Side-chain replacements in a minibinder against a carboxymuconolactone decarboxylase family protein

The target is a carboxymuconolactone decarboxylase family protein from Streptomyces.

Target sequence: MTQRLNLYKAAPDIYKATLALSQQVGQGIDPGLKYLMELRASQINKCAFCIDMHTKDARHHGETEERISLVAAFDEADEFFSEKERAALAFTEAVTVLTDGHVPDAVYERVAKHWTEQEIAQLIGIIAVINTWNRFNVSARTPGGHYKPGQYA

Starting binder sequence: SHERLDKRTWDAIDGQFDIIAELVDDDFQRTNEDLDALLAEMLRRLPGFSEREVRRAINVIFFP

All structures and binding effects here are model predictions, and experiments might show something different.

The first step makes the binder replacements R4D/L5M/F62L and ranks lower than the starting sequence. R4 had hydrogen bonded to the backbone of target Q23 and V25, and L5 had a backbone hydrogen bond with Q23. Neither new residue holds a stable contact, although L62 still meets target Y8. The loosened N-terminal loop is a plausible cause, and the start remains the parent sequence.

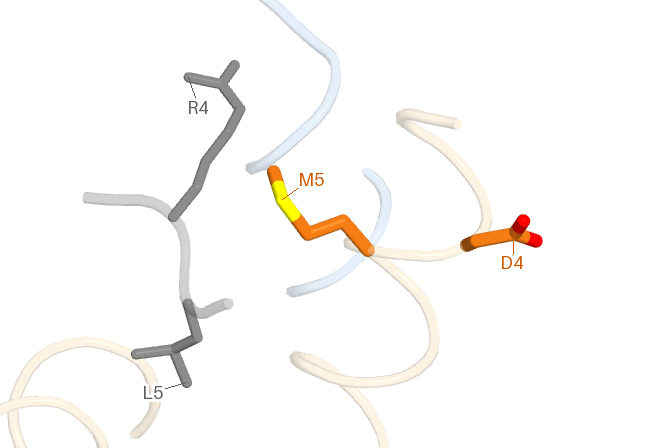
R4D and L5M, with the old binder overlaid on the new pose, old side chains gray and new ones orange; target residues would be blue, but none is near enough to draw. The close-ups each come from a single predicted structure, whose polar contacts are dashed; a bond that most other predictions lack is treated as absent in the text.

With A21L/F28Y/D36T, the rank is essentially unchanged. The larger L21 rests against target Y8 and P12, which alanine only grazed, while T36 gives up the aspartate's hydrogen bonds with target Y152. Gain and loss may cancel, and the parent sequence stays.

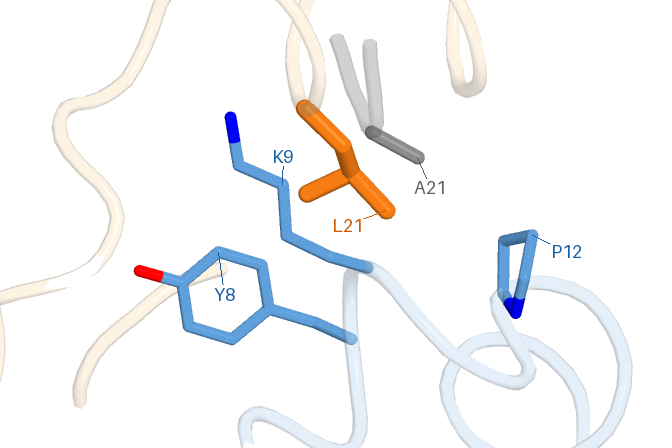
A21L beside target Y8, K9 and P12.

R30Q/V60L ranks lower. Arginine's long side chain had lain against target F49, and the shorter glutamine scarcely reaches that ring. L60 shifts from target L19 to Q23, and binder E3 loses its backbone hydrogen bond with Q23. Either replacement could be responsible.

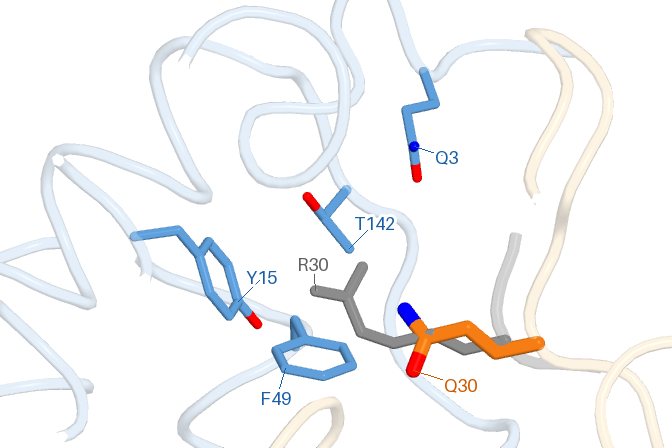
R30Q with target Q3, Y15, F49 and T142.

The next step, R4L/R55Q/V60N, also falls below the parent sequence. L4 still touches target Q23, but its hydrocarbon side chain cannot donate hydrogen bonds to the target backbone. Q55 likewise keeps target Y152 while losing the bond to the backbone of Q151. A new hydrogen bond from N60 to target Q23 apparently does not compensate.

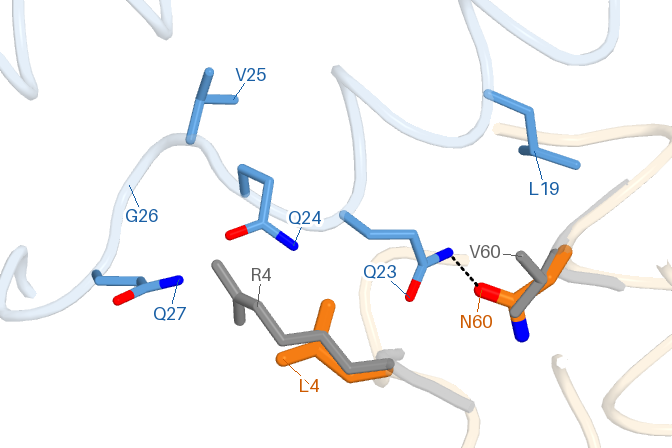
R4L and V60N near target L19 and the stretch from Q23 to Q27.

L5K/L35M/F63I ranks far lower, and the binder can no longer be placed reliably. In the parent sequence, L5 bonds to target Q23, L35 lies against Y152, and F63 sits among F49, M53 and Y147. That hydrophobic cluster should suit a broad ring better than isoleucine, but the damage cannot be assigned to one replacement.

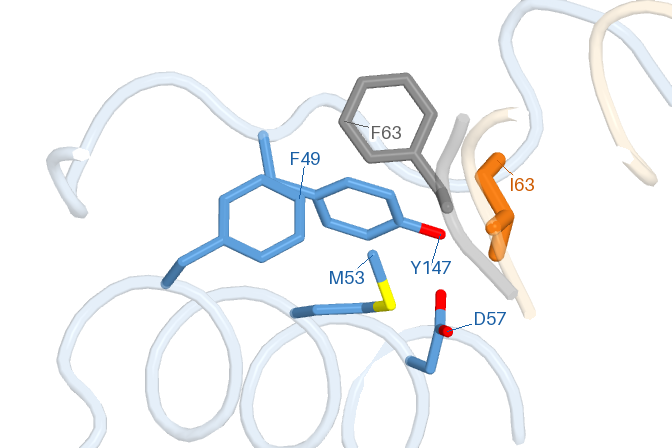
F63I among target F49, M53, D57 and Y147.

D14A/A21V leaves the rank about where it was. A14 trades a salt bridge with target K16 for a backbone hydrogen bond, and V21 makes fuller contact with target Y8 and K9. The salt bridge seems dispensable, at least in this pairing. Neither replacement is kept.

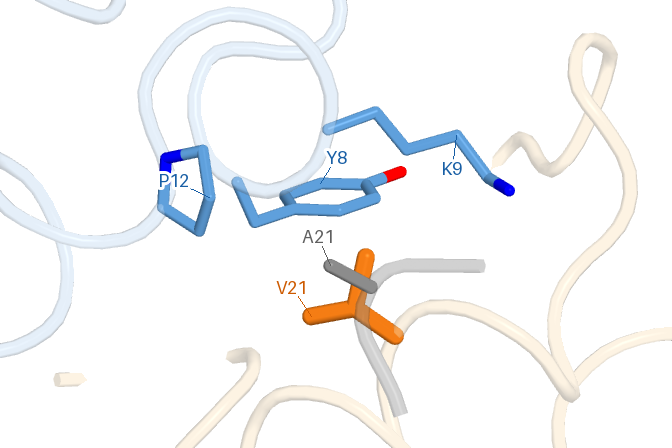
A21V next to target Y8, K9 and P12.

V24I/N59H ranks higher and becomes the parent sequence. Isoleucine, one carbon larger than valine, retains the contact with target Y8 and the backbone bond with K9, and now also leans on K9. H59 stays against target Y152 and adds a hydrogen bond to Y147, as suits a ring that is both flat and polar. Binder F17 and A21 gain backbone bonds with target Y8 and K9, respectively. Either replacement, or both, may account for the improvement.

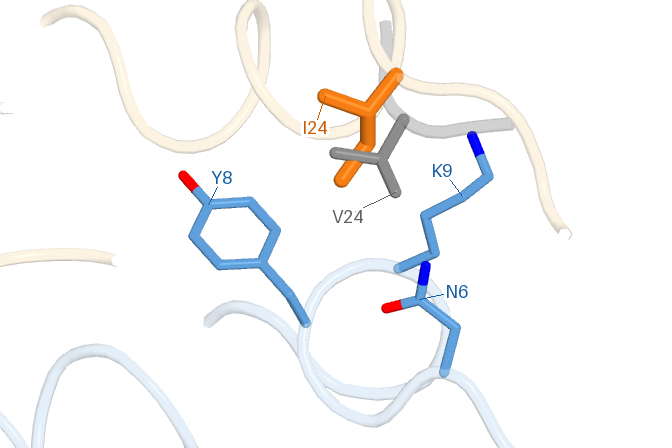
V24I alongside target N6, Y8 and K9.

Against this new parent sequence, A21V/R55K/P64M ranks far lower. P64 had rested on target W133, a favorable pairing of proline with an aromatic face, whereas the flexible methionine lies against L19 and S22. K55 loses the hydrogen bond to the backbone of target Q151, and binder F17 and I20 leave target Y8. Since A21V was tolerated earlier, suspicion falls more on the other replacements.

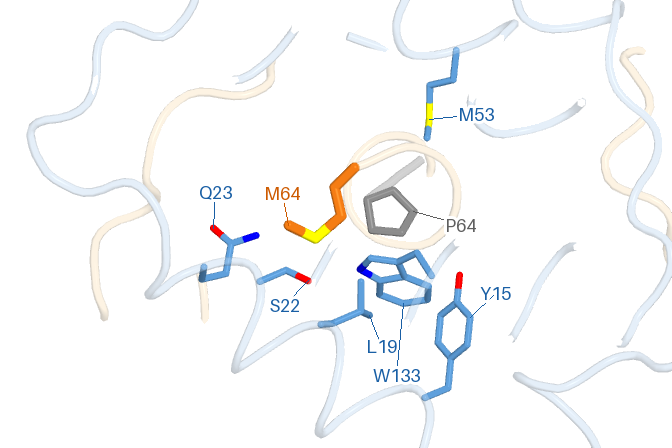
P64M amid target Y15, L19, S22, Q23, M53 and W133.

A large drop in rank follows E3Q/L35Y/L39Y. Q3 lacks the backbone bond that E3 made with target Q23. Both tyrosines still touch target Y152, but the backbone bond at binder position 35 is gone. Bulky rings may fit poorly where leucines sat, though the contacts alone do not explain so large a fall.

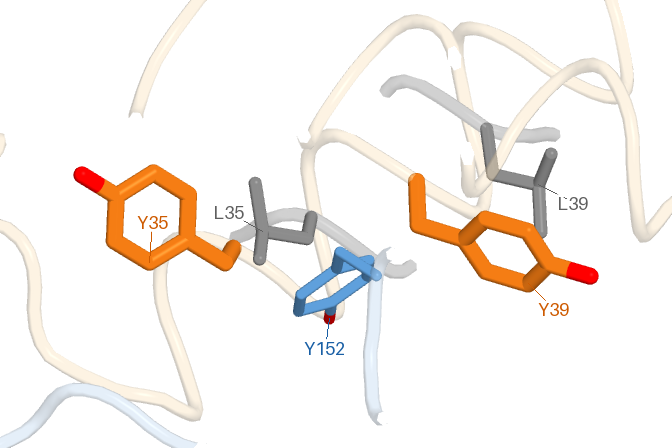
L35Y and L39Y around target Y152.

A21V/R30Q ranks lower than the parent sequence. V21 contacts target Y8 and K9, while Q30 again only brushes F49, and binder F17 loses its hold on Y8. Both variants carrying R30Q have dropped, which suggests that arginine's reach matters, although the replacement is never made alone.

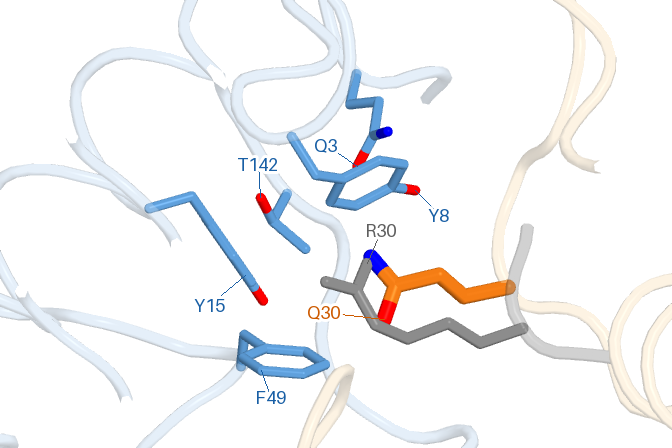
R30Q with target Q3, Y8, Y15, F49 and T142.

W10N/P64A ranks far lower and yields no trustworthy arrangement of the complex. W10 had spread across target L19, A20 and Q23, a helical surface that a small polar asparagine could hardly cover. Alanine also removes the proline ring from target W133. Both changes take away nonpolar surface, and their costs cannot be separated.

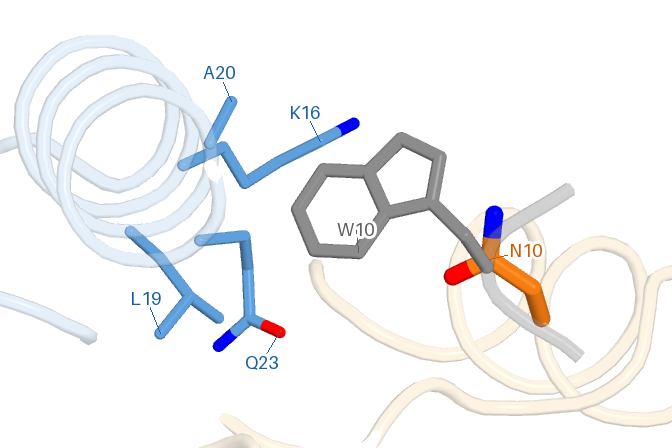
W10N facing target K16, L19, A20 and Q23.

The step R55I/V60T ranks level with the parent sequence, which is retained. I55 exchanges the hydrogen bond to the backbone of target Q151 for close contact with Q151 and keeps Y152, so a positive charge appears unnecessary here. T60, similar in shape to valine, remains at the fringe of target L19 and Q23.

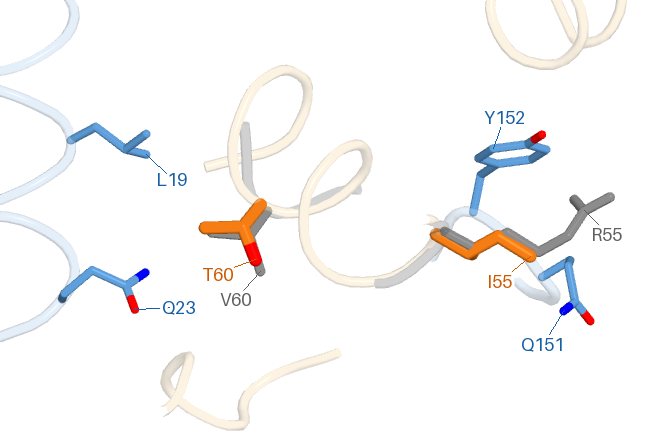
R55I and V60T with target L19, Q23, Q151 and Y152.

For E3I/D14L/F62L, the rank is lower. I3 preserves the backbone bond with target Q23, and L14 lies against target K16 in place of the salt bridge. L62 loses target Y8, while binder F17 and I61 lose target L19. F62L also appeared in the first step, where it kept Y8, so that lost contact cannot explain both declines.

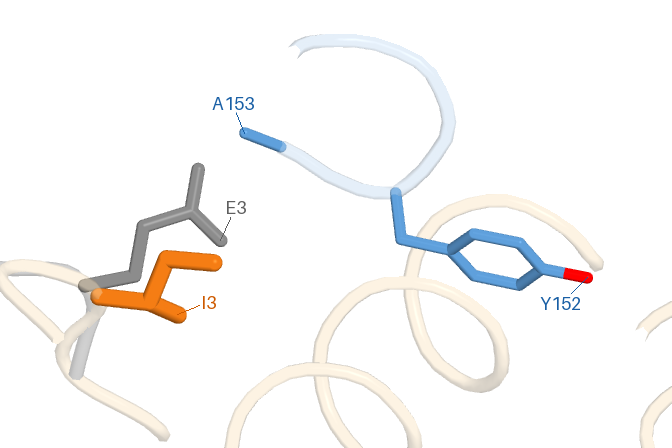
E3I near target Y152 and A153.

R4Q/D25G/L39I makes no appreciable difference to the rank and is not carried forward. Unlike aspartate or leucine at position 4, glutamine still hydrogen bonds to the backbone of target Q23, suggesting that a long donor matters more than charge. G25 replaces a peripheral residue. I39 draws away from target Y152, as does binder I58, with little apparent net cost.

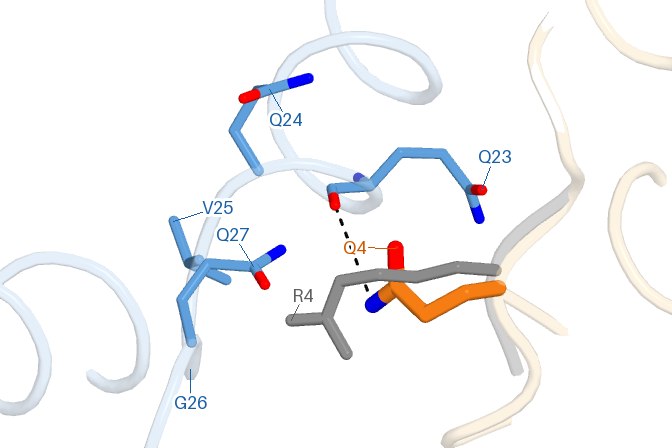
R4Q beside target Q23, Q24, V25, G26 and Q27.

D14G/F28Y/I61R ranks far lower, with the binder's position left uncertain. I61 had nestled against target Y8 and L19 and made a backbone bond with Y15. Arginine would bring a charge into this largely nonpolar site, and glycine may weaken the binder's first helix. F28Y, tolerated before, is a less likely cause.

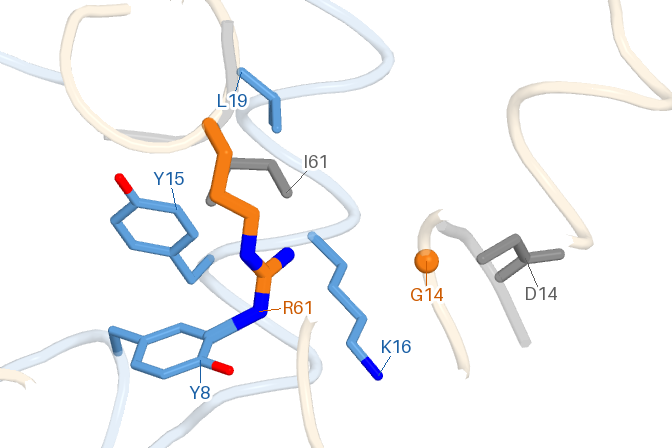
I61R and D14G with target Y8, Y15, K16 and L19.

H2S/D14A/V54I ranks about the same, so the parent sequence stands. S2 gives up target P31 but stays against Y35 and gains a backbone bond with it. A14 again forgoes the salt bridge with target K16, and position 54 makes no lasting target contact with either side chain.

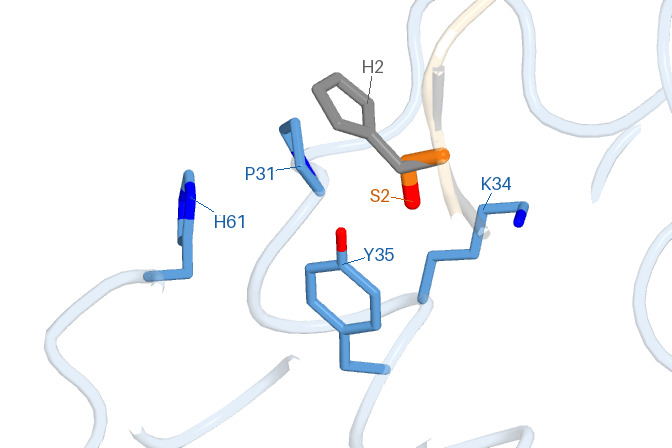
H2S near target P31, K34, Y35 and H61.

W10F/Q29V/H59K ranks lower, although V29 gains contact with target Q3 and P143 and K59 forms a salt bridge with target D57. K59 lacks histidine's hydrogen bond to target Y147. The smaller F10 keeps only target Q23, leaving L19 and A20, and binder E3 and L5 lose their backbone bonds with Q23. The new contacts apparently do not make up for these losses.

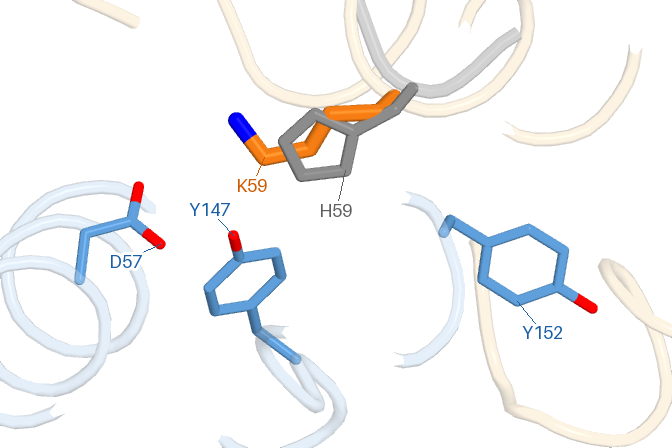
H59K among target D57, Y147 and Y152.

The rank also declines with D36V/F62Y. Valine cannot reproduce the aspartate's polar interactions with target Y152, and binder L35 and L39 lose contacts with that residue too. Y62 turns from target Y8 to Y152. Because D36T shed the same hydrogen bonds without a net penalty, the change at position 62 may matter more.

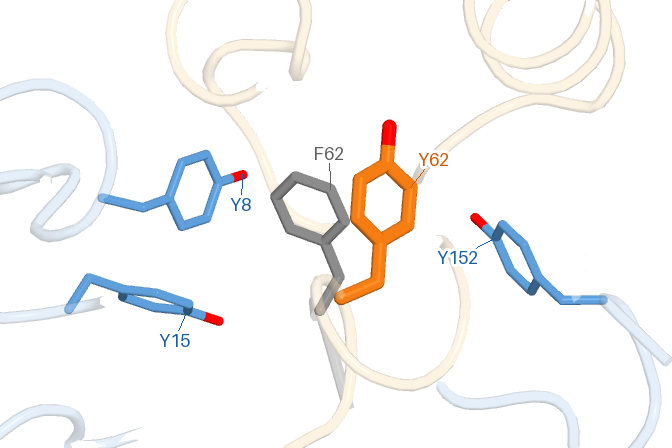
F62Y with target Y8, Y15 and Y152.

D14A/D18H/E22Q ranks far higher and becomes the parent sequence. The new side chains hardly touch the target, but they remove acidic groups, including D18, which lay near the like-charged target D13. Binder G15 and D26 gain backbone bonds with target K16 and N6, and A21 settles against target P12. D14A was neutral in earlier combinations, pointing toward D18H, E22Q or their joint effect. Relief of repulsion is a plausible contributor but an incomplete explanation, since the H2S/D14A/V54I model also separated D18 from D13 without ranking higher.

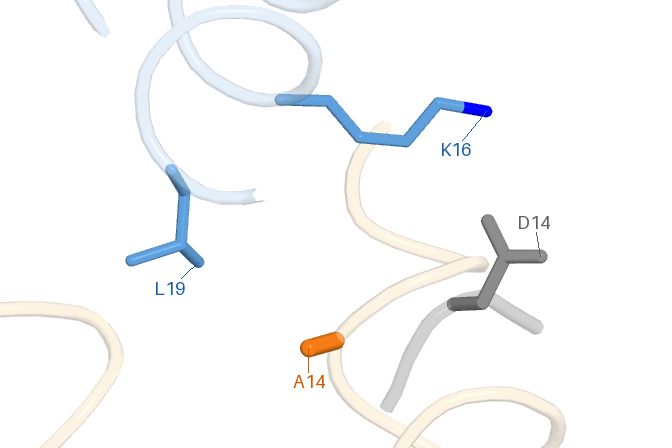
D14A beside target K16 and L19.

This sequence is the best overall. It carries D14A/D18H/E22Q/V24I/N59H, ranks far higher than the start, and has a confidently predicted interface.

Final binder sequence: SHERLDKRTWDAIAGQFHIIAQLIDDDFQRTNEDLDALLAEMLRRLPGFSEREVRRAIHVIFFP

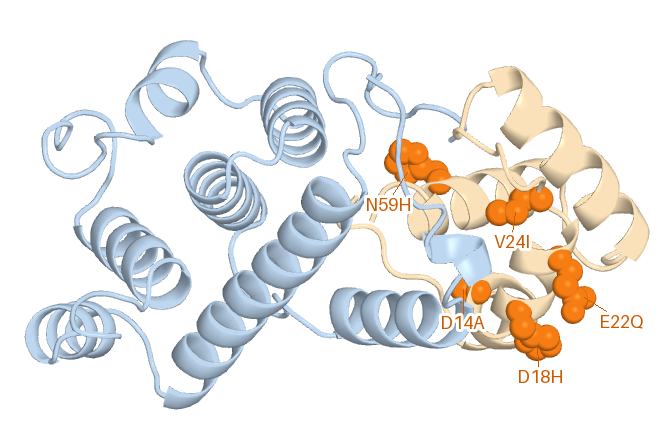
The whole final complex, with the target pale blue, the binder pale orange and the side chains that differ from the start as orange spheres.

The predictions favor a binder that covers the target's nonpolar surfaces with well-fitted side chains, though every inference rests on combined replacements. Binder W10 supplies a large ring for target L19, A20 and Q23, and F17 spans Y8, P12, Y15 and K16. The branched aliphatic I24 meets target Y8 and K9, and I61 meets L19. At the binder's C-terminus, phenylalanines suit position 62 against target Y8 and position 63 against F49, M53 and Y147, while P64 rests on W133. Target Y152 is surrounded by binder L35, L39, R55 and I58, with leucine preferred at 35.

Among polar residues, the models favor a long hydrogen-bond donor at binder position 4 for the backbone of target Q23, arginine at 30 for Y8 and F49, and histidine at 59, which in the final complex bonds to the backbone of Q151. They also favor shedding the acidic side chains at binder positions 14, 18 and 22 as a group. The changes to avoid are those that accompany weaker predicted binding: shrinking W10 or F63, replacing R30, F62 or P64, putting a charge at 61, and crowding target Y152 with tyrosines at 35 and 39.